# A nanobody against a Streptomycetaceae antitoxin

The target is the bifunctional DNA-binding transcriptional regulator/antitoxin component of the YhaV-PrlF toxin-antitoxin module, from Streptomycetaceae.

Target sequence: MDGLPASVDHDILAHRSIAAIATIRETLGCTVHQAVDAYARRYEELRRDRPGDFRQELRGDRPKDFRPSPEE

Starting nanobody, numbered sequentially along the chain: EVQLVESGGGVVQPGGSLRLSCAASGFTFDDYYMYWYRQAAGIERELIASILDESLIDYVDSVKGRFTISRDNSENTMYLQMNSLRAEDTGLYYCAAHNVSNPRGPLYWGQGTLVTVSS

The predicted pose of the binder on its target:
């Protein structure tokens, strides 16, 4: 952990990109460009190490394309 | 397809003002980190201002207090208000965009609009 609040990872995994970037910028006291770079690096780490923890692209608990329906 | 088109460039005297626009199409503007770059002859492109939202804005020191970046997401347009222009501000001005919700995605570029500051 590079000194960022746990909420950064939670926001990344939930596709709340701007919230994560804003928190990084505030926490590190850096430029927005630096915060976007840090966000992208952490995003790649989470995709590698915790890919199953990302929220589905249809947001939340009701993905538009993943219905409780007969076989996928 | 993402497309960016700059406009508003022209010839202006030192001390004058111009307002540049960057009209975007093919994406939801809200998810994009937007940039202005400029390129003087014989020099590499230089980032001068960027905006993610109204509270997340950067400027380089050479333009602080003179240039103002803004965006209007309802019109898919970013602006650069340039005041107190100097000869050193002459160059080709580009907008660029990156989707922060897709960090692996590309940086998109416009074709540029020319700003000339001369007497």
């Amino acid at each position: 952990m590079d000194g960022l609040p746990a909420s950064v990872d939670h926001d990344i995994l939930a596709h709340r990109s701007i919230a994560a970037i804003a928190t990084i910028r505030e926490t590190l006291g850096c430029t927005v460009h630096q915060a976007v770079d840090a966000y992208a690096r952490r995003y790649e780490e989470l995709r590698r190490d915790r890919p199953g923890d990302f929220r589905q692209e249809l947001r939340g608990d009701r993905p538009k394309d993943f219905r409780p329906s007969p076989e996928e | 397809e993402v497309q960016l088109v700059e406009s508003g460039g022209g010839v202006v005297q030192p001390g004058g003002s111009l307002r540049l626009s960057c009209a975007a199409s093919g994406f939801t503007f809200d998810d994009y980190y937007m940039y202005w770059y400029r390129q003087a002859a014989g020099i590499e492109r230089e980032l001068i201002a960027s905006i993610l939202d109204e509270s997340l804005i950067d400027y380089v020191d050479s333009v602080k207090g003179r240039f103002t970046i803004s965006r209007d997401n309802s019109e898919n347009t970013m602006y650069l208000q340039m005041n107190s222009l100097r000869a050193e501000d002459t160059g080709l001005y580009y907008c660029a965009a990156h989707n922060v919700s897709n960090p692996r995605g590309p940086l998109y570029w416009g074709q540029g609009t020319l700003v000339t500051v001369s007497s």

All structures and outcomes here are computed predictions, and none has been tested by experiment.

## CDR2 and its target helices

Does L to F at position 52 strengthen the binder's hold on the target?

Prediction: No, modelled binding gets far weaker. The starting design remains the reference, the best design so far, on which each trial is built and against which it is judged. Its CDR2 residue L52 rests against I18 and I21 of a target helix. With phenylalanine, the binder cannot be placed reliably, perhaps because the rigid ring is too large for that space.

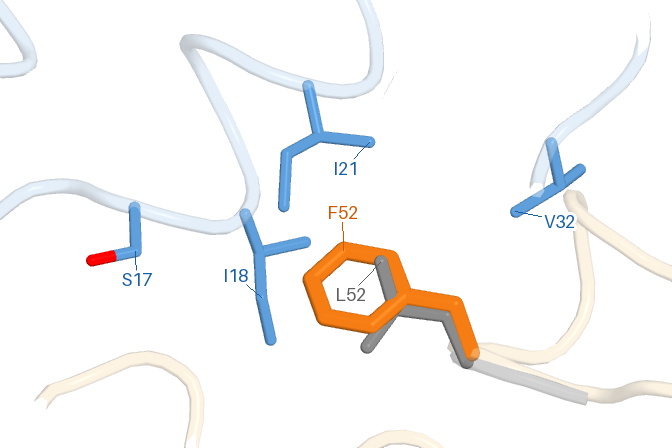
L to F at position 52, laid onto the reference pose near target S17, I18, I21 and V32, with the old side chain gray, the new one orange and target residues blue. The close-ups each come from a single predicted structure, whose polar contacts are dashed; the text follows the consensus of the predictions, so the two can differ.

How would you classify binding after I to L at position 57: increased, decreased or unchanged?

Prediction: Essentially unchanged, so the reference keeps isoleucine. Binder I57 only grazes target R25 and V32. The variant gains a backbone hydrogen bond between L57 and target R25, and binder V100 meets target V36, with no evident benefit.

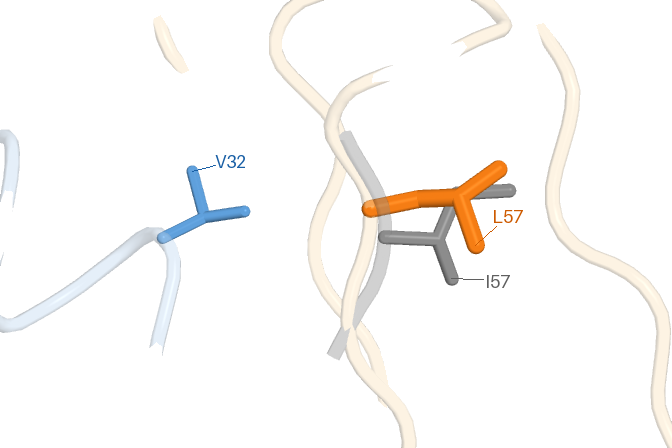
I to L at position 57, beside target V32.

Suppose we combine D to Y at position 58 with R to H at position 104. Is it worth it?

Prediction: Probably not; binding is expected to fall sharply, and neither substitution is kept. Binder D58 lies against target T31 and V32 and hydrogen-bonds to the backbone of V32 and H33, while R104 in CDR3 forms a salt bridge with target E44. The variant yields no trustworthy complex, and this trial alone cannot divide the blame.

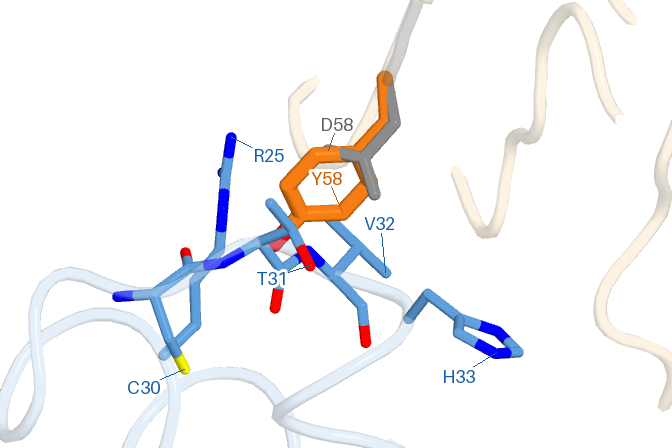
D to Y at position 58, laid onto the reference pose among target R25, C30, T31, V32 and H33.

## CDR3 near target S17

Does S to H at position 101 tighten binding?

Prediction: No, computed binding weakens, and serine stays. Binder S101 just brushes target S17. A histidine ring may be hard to accommodate there, but the variant's placement is too uncertain to show why it fares worse.

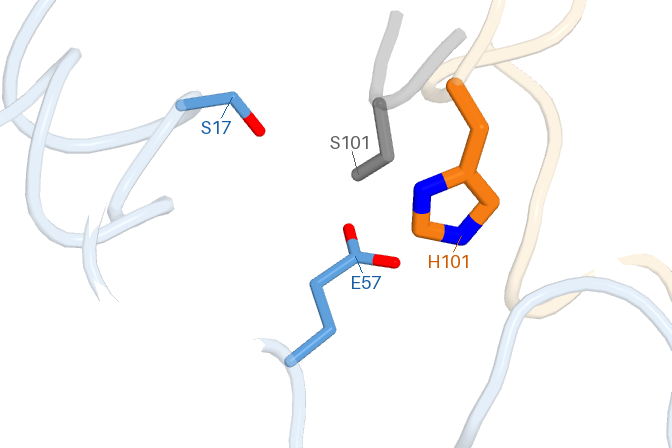
S to H at position 101, with target S17 and E57.

Is binding increased, decreased or unchanged by V to I at position 100?

Prediction: Decreased, so the reference keeps valine. Binder V100 nestles against target S17 and I21 and makes a backbone hydrogen bond with Y39. Isoleucine adds only one carbon, yet leaves no dependable binding arrangement, suggesting a site sensitive to shape.

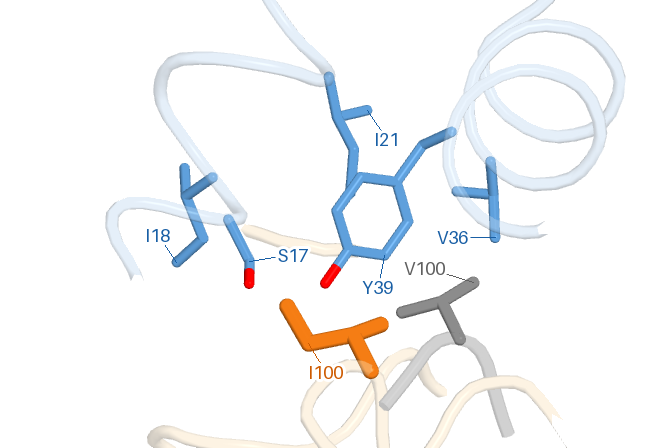
V to I at position 100, among target S17, I18, I21, V36 and Y39.

## Around target V32 and H33

What about D to S at position 58: is that worth making?

Prediction: Probably not; a large fall in binding is predicted, and aspartate stays. No reliable complex emerges to show what becomes of its contacts with target T31, V32 and H33. Backbone amides at the start of a helix often favor a carboxylate, which both serine and tyrosine lack. Losing D58 could therefore account for the earlier double substitution's result too.

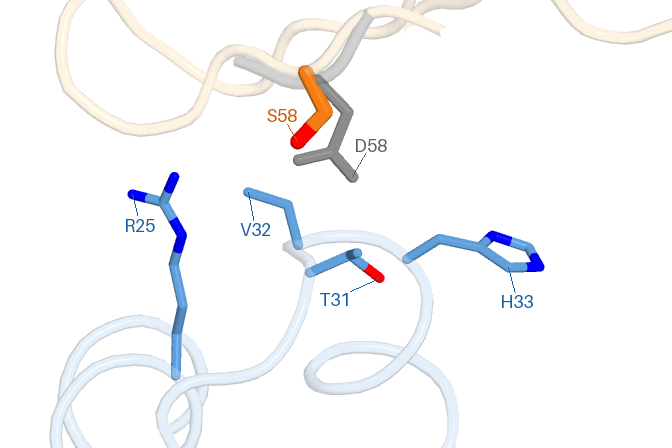
D to S at position 58, laid onto the reference pose beside target R25, T31, V32 and H33.

Does Y to T at position 35 strengthen the binder's grip?

Prediction: Yes, modelled binding becomes far stronger, and this variant is the new reference. Y35, in CDR1, only skims target H33, and T35 makes no lasting target contact. Around it, though, binder L47 in the framework now meets target H33, and binder Y33 hydrogen-bonds to that histidine's side chain instead of its backbone.

Binder D58 gives up its bond to the H33 backbone and gains a salt bridge with target R25, while binder S55 loses its backbone hydrogen bond with R25. Removing the bulky ring plausibly lets the neighbors settle into a better fit.

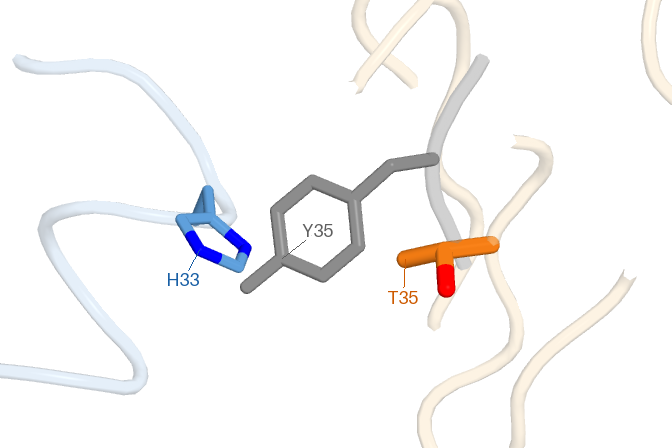
Y to T at position 35, beside target H33.

## CDR3 along target Y39 to R47

Where does R to N at position 104 leave binding: increased, decreased or unchanged?

Prediction: About unchanged, and arginine stays. In the reference, binder R104 pairs with target E44 and lies along Y43 and R47, close to the positive charge of R47. Asparagine retains only a faint touch on E44. Lost attraction and relieved repulsion may roughly cancel.

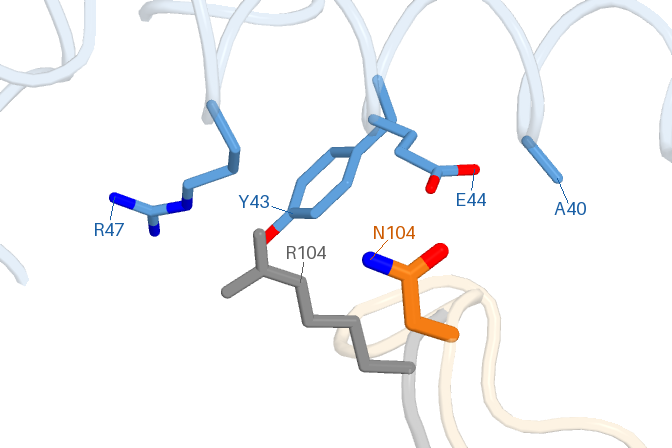
R to N at position 104, with target A40, Y43, E44 and R47.

Consider P to G at position 103. Is there anything to gain?

Prediction: Not for binding; no real change is expected, so proline stays. Binder P103 sits against target Y39, A40 and Y43, whereas glycine makes a backbone hydrogen bond with Y39 as the binder shifts. Packing is lost between binder V100 and target S17, and between binder R104 and target Y43 and E44. New polar contacts may compensate: binder N102 hydrogen-bonds to target H15 and E57, and R104 pairs with target D37.

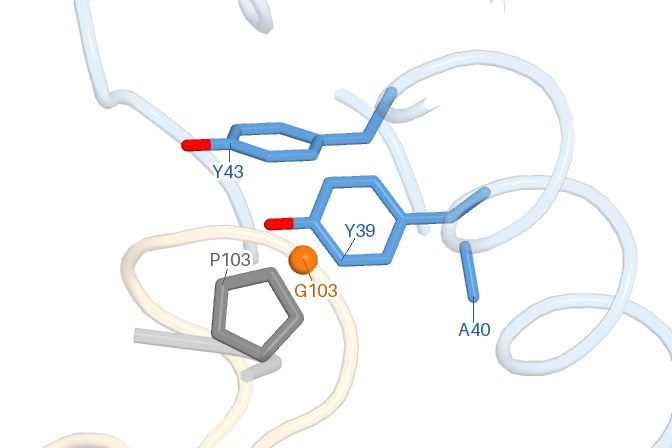
P to G at position 103, beside target Y39, A40 and Y43.

Does P to L at position 103 strengthen binding?

Prediction: No, computed binding is far weaker, and the reference stands. Leucine still touches target Y39, A40 and Y43, but the binder moves. Its Y33 regains a bond to the backbone of target H33, its V100 loses a backbone hydrogen bond that the reference makes with target S17, and its R104 stops packing against target Y43 and E44. The glycine variant tolerates that last loss, so the trouble may be leucine's bulk displacing the loop with little compensation.

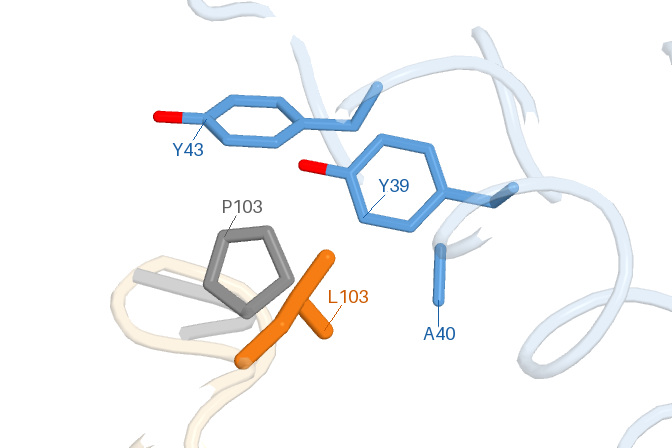
P to L at position 103, beside target Y39, A40 and Y43.

## The loops around target I18 and V36

Take D to T at position 53 together with H to F at position 98. Is binding increased, decreased or unchanged?

Prediction: Increased, and both substitutions enter the reference. In CDR2, D53 hardly reaches target I18, but T53 packs against it. In CDR3, H98 has no stable target contact, but F98 meets target V36. The binder also shifts. Both substitutions bring less polar surfaces to hydrophobic residues, a plausible benefit, though neither can be credited separately.

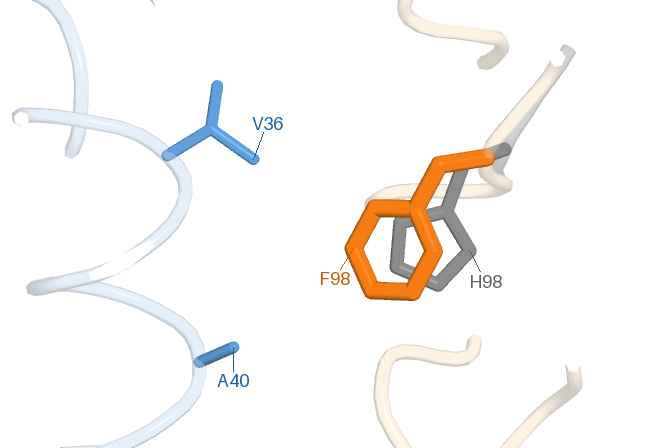
H to F at position 98, with target V36 and A40.

Would D to L at position 58 be worthwhile?

Prediction: Probably not; binding is predicted to drop steeply, and aspartate is retained. In a shifted complex, leucine touches target T31 and H33 but lacks the salt bridge to R25 and the hydrogen bond to the V32 backbone. Binder T53 also comes away from target I18. Leucine resembles aspartate in outline, so charge and hydrogen bonding appear to be what matter here.

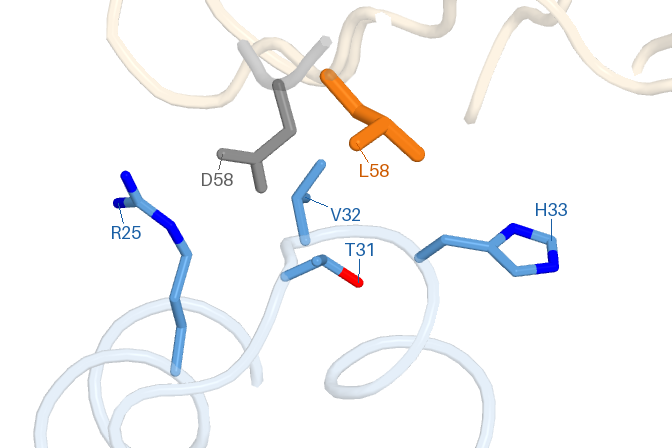
D to L at position 58, among target R25, T31, V32 and H33.

Does F to D at position 29 help the binder hold on?

Prediction: Yes, modelled binding strengthens, and the variant becomes the reference. F29, in CDR1, has no persistent target contact, and D29 only grazes R59 in a target loop. Its neighbors gain more: binder D30 forms a salt bridge with target R59, and binder D31 rests against target I18. The substitution may reshape CDR1, or its added negative charge may draw the arginine closer.

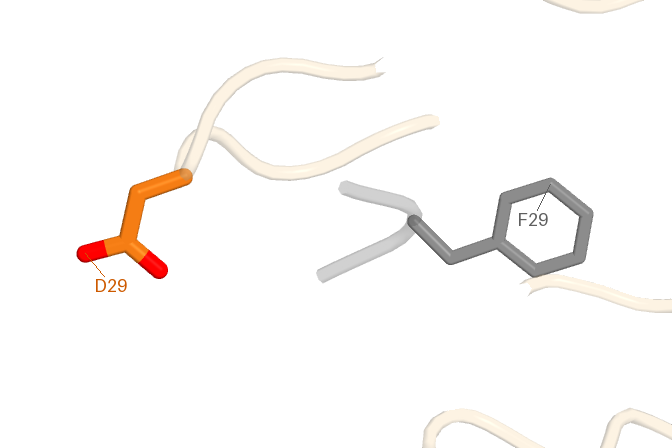
F to D at position 29, with the old binder laid onto the new pose and no target residue near enough to draw.

How should we classify binding after T to W at position 53: increased, decreased or unchanged?

Prediction: Decreased, so threonine stays. Both side chains contact target I18. With tryptophan, binder I57 gains a backbone hydrogen bond with target R25, but binder D30 loses its salt bridge to target R59, and binder L56 and P103 lose their packing against target R25 and A40, respectively. The large ring seems to disturb the wider fit.

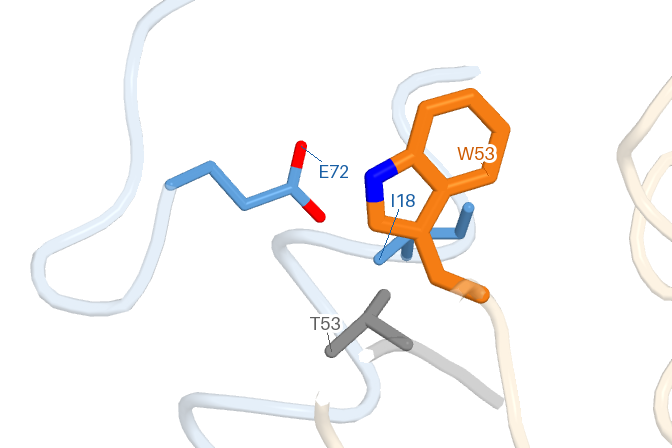
T to W at position 53, with target I18 and E72.

Now imagine N to D at position 99 alongside V to I at position 100. Worth it?

Prediction: Probably not; binding is expected to fall, and neither is carried forward. Position 99 in CDR3 has no consistent target contact either way. Binder I100 keeps valine's contacts and adds target I18, but binder D31 loses its packing there, and binder D30 its salt bridge to target R59. Isoleucine may crowd CDR1. That fits its earlier result alone, although D99 could also contribute.

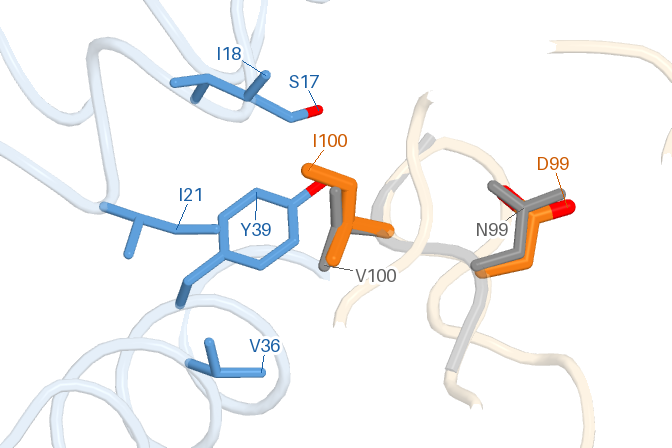
V to I at position 100 and N to D at position 99, with target S17, I18, I21, V36 and Y39.

Does Y to R at position 33 strengthen the binder's hold?

Prediction: No, computed binding becomes far weaker, and tyrosine stays. Binder Y33 spreads across target V32, H33 and V36. Arginine keeps a hydrogen bond to H33 but packs against V36 alone. The salt bridges from binder D30 and D58 disappear, as does the backbone bond between binder V100 and target S17. New contacts from binder S55, D58 and V100 to target R25, H33 and V36, respectively, do not make up the difference. A flat ring probably suits this largely nonpolar patch better than a flexible, charged chain.

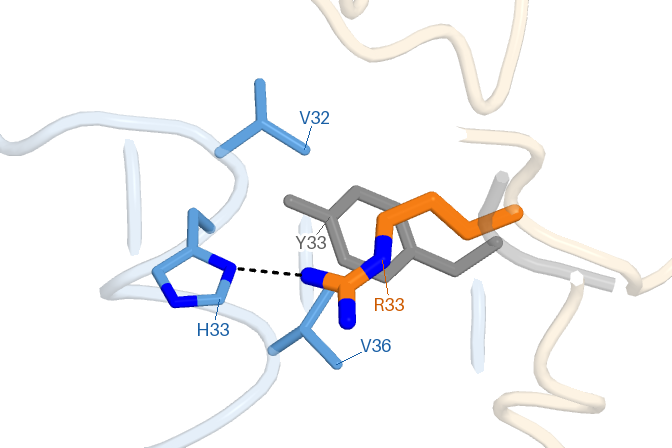
Y to R at binder position 33, with target V32, H33 and V36.

## The whole interface

The best design overall carries F to D at position 29, Y to T at position 35, D to T at position 53 and H to F at position 98. It is predicted to bind far better than the starting design, with a confidently modelled interface.

Final sequence: EVQLVESGGGVVQPGGSLRLSCAASGFTDDDYYMTWYRQAAGIERELIASILTESLIDYVDSVKGRFTISRDNSENTMYLQMNSLRAEDTGLYYCAAFNVSNPRGPLYWGQGTLVTVSS

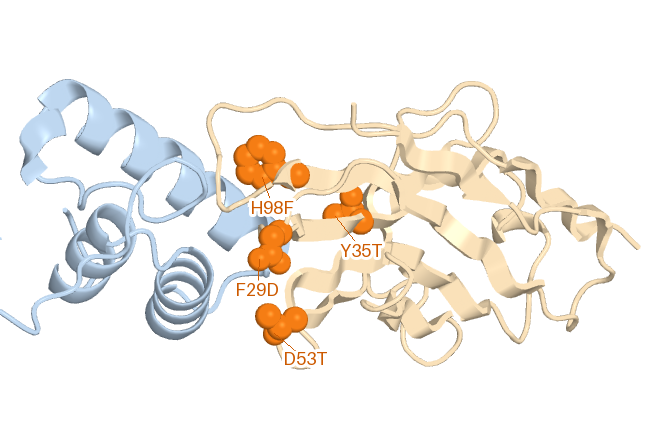
The whole final complex, with the target pale blue, the binder pale orange and side chains that differ from the start as orange spheres.

What does this target want from a binder? The predictions favor closely fitted cover for its hydrophobic helix surfaces. Binder L52, T53 and V100 supply modest side chains around target I18 and I21, while aromatic Y33 and F98, helped by L47 and L56, cover target V32, H33 and V36. A small side chain at binder position 35 appears to let that patch settle.

They also favor negative charge in particular places: aspartate at binder position 58, for target R25 and the V32 backbone, and an acidic CDR1 near target R59. Binder P103 and R104 line the helix around target Y43 but are more negotiable, with glycine tolerated at 103 and, separately, asparagine at 104.

For predicted binding, avoid removing the carboxylate at binder position 58, trading the ring at 33 for a positive charge, or adding much bulk at 52, 53, 101 or 103. At position 100, even one extra carbon is disfavored.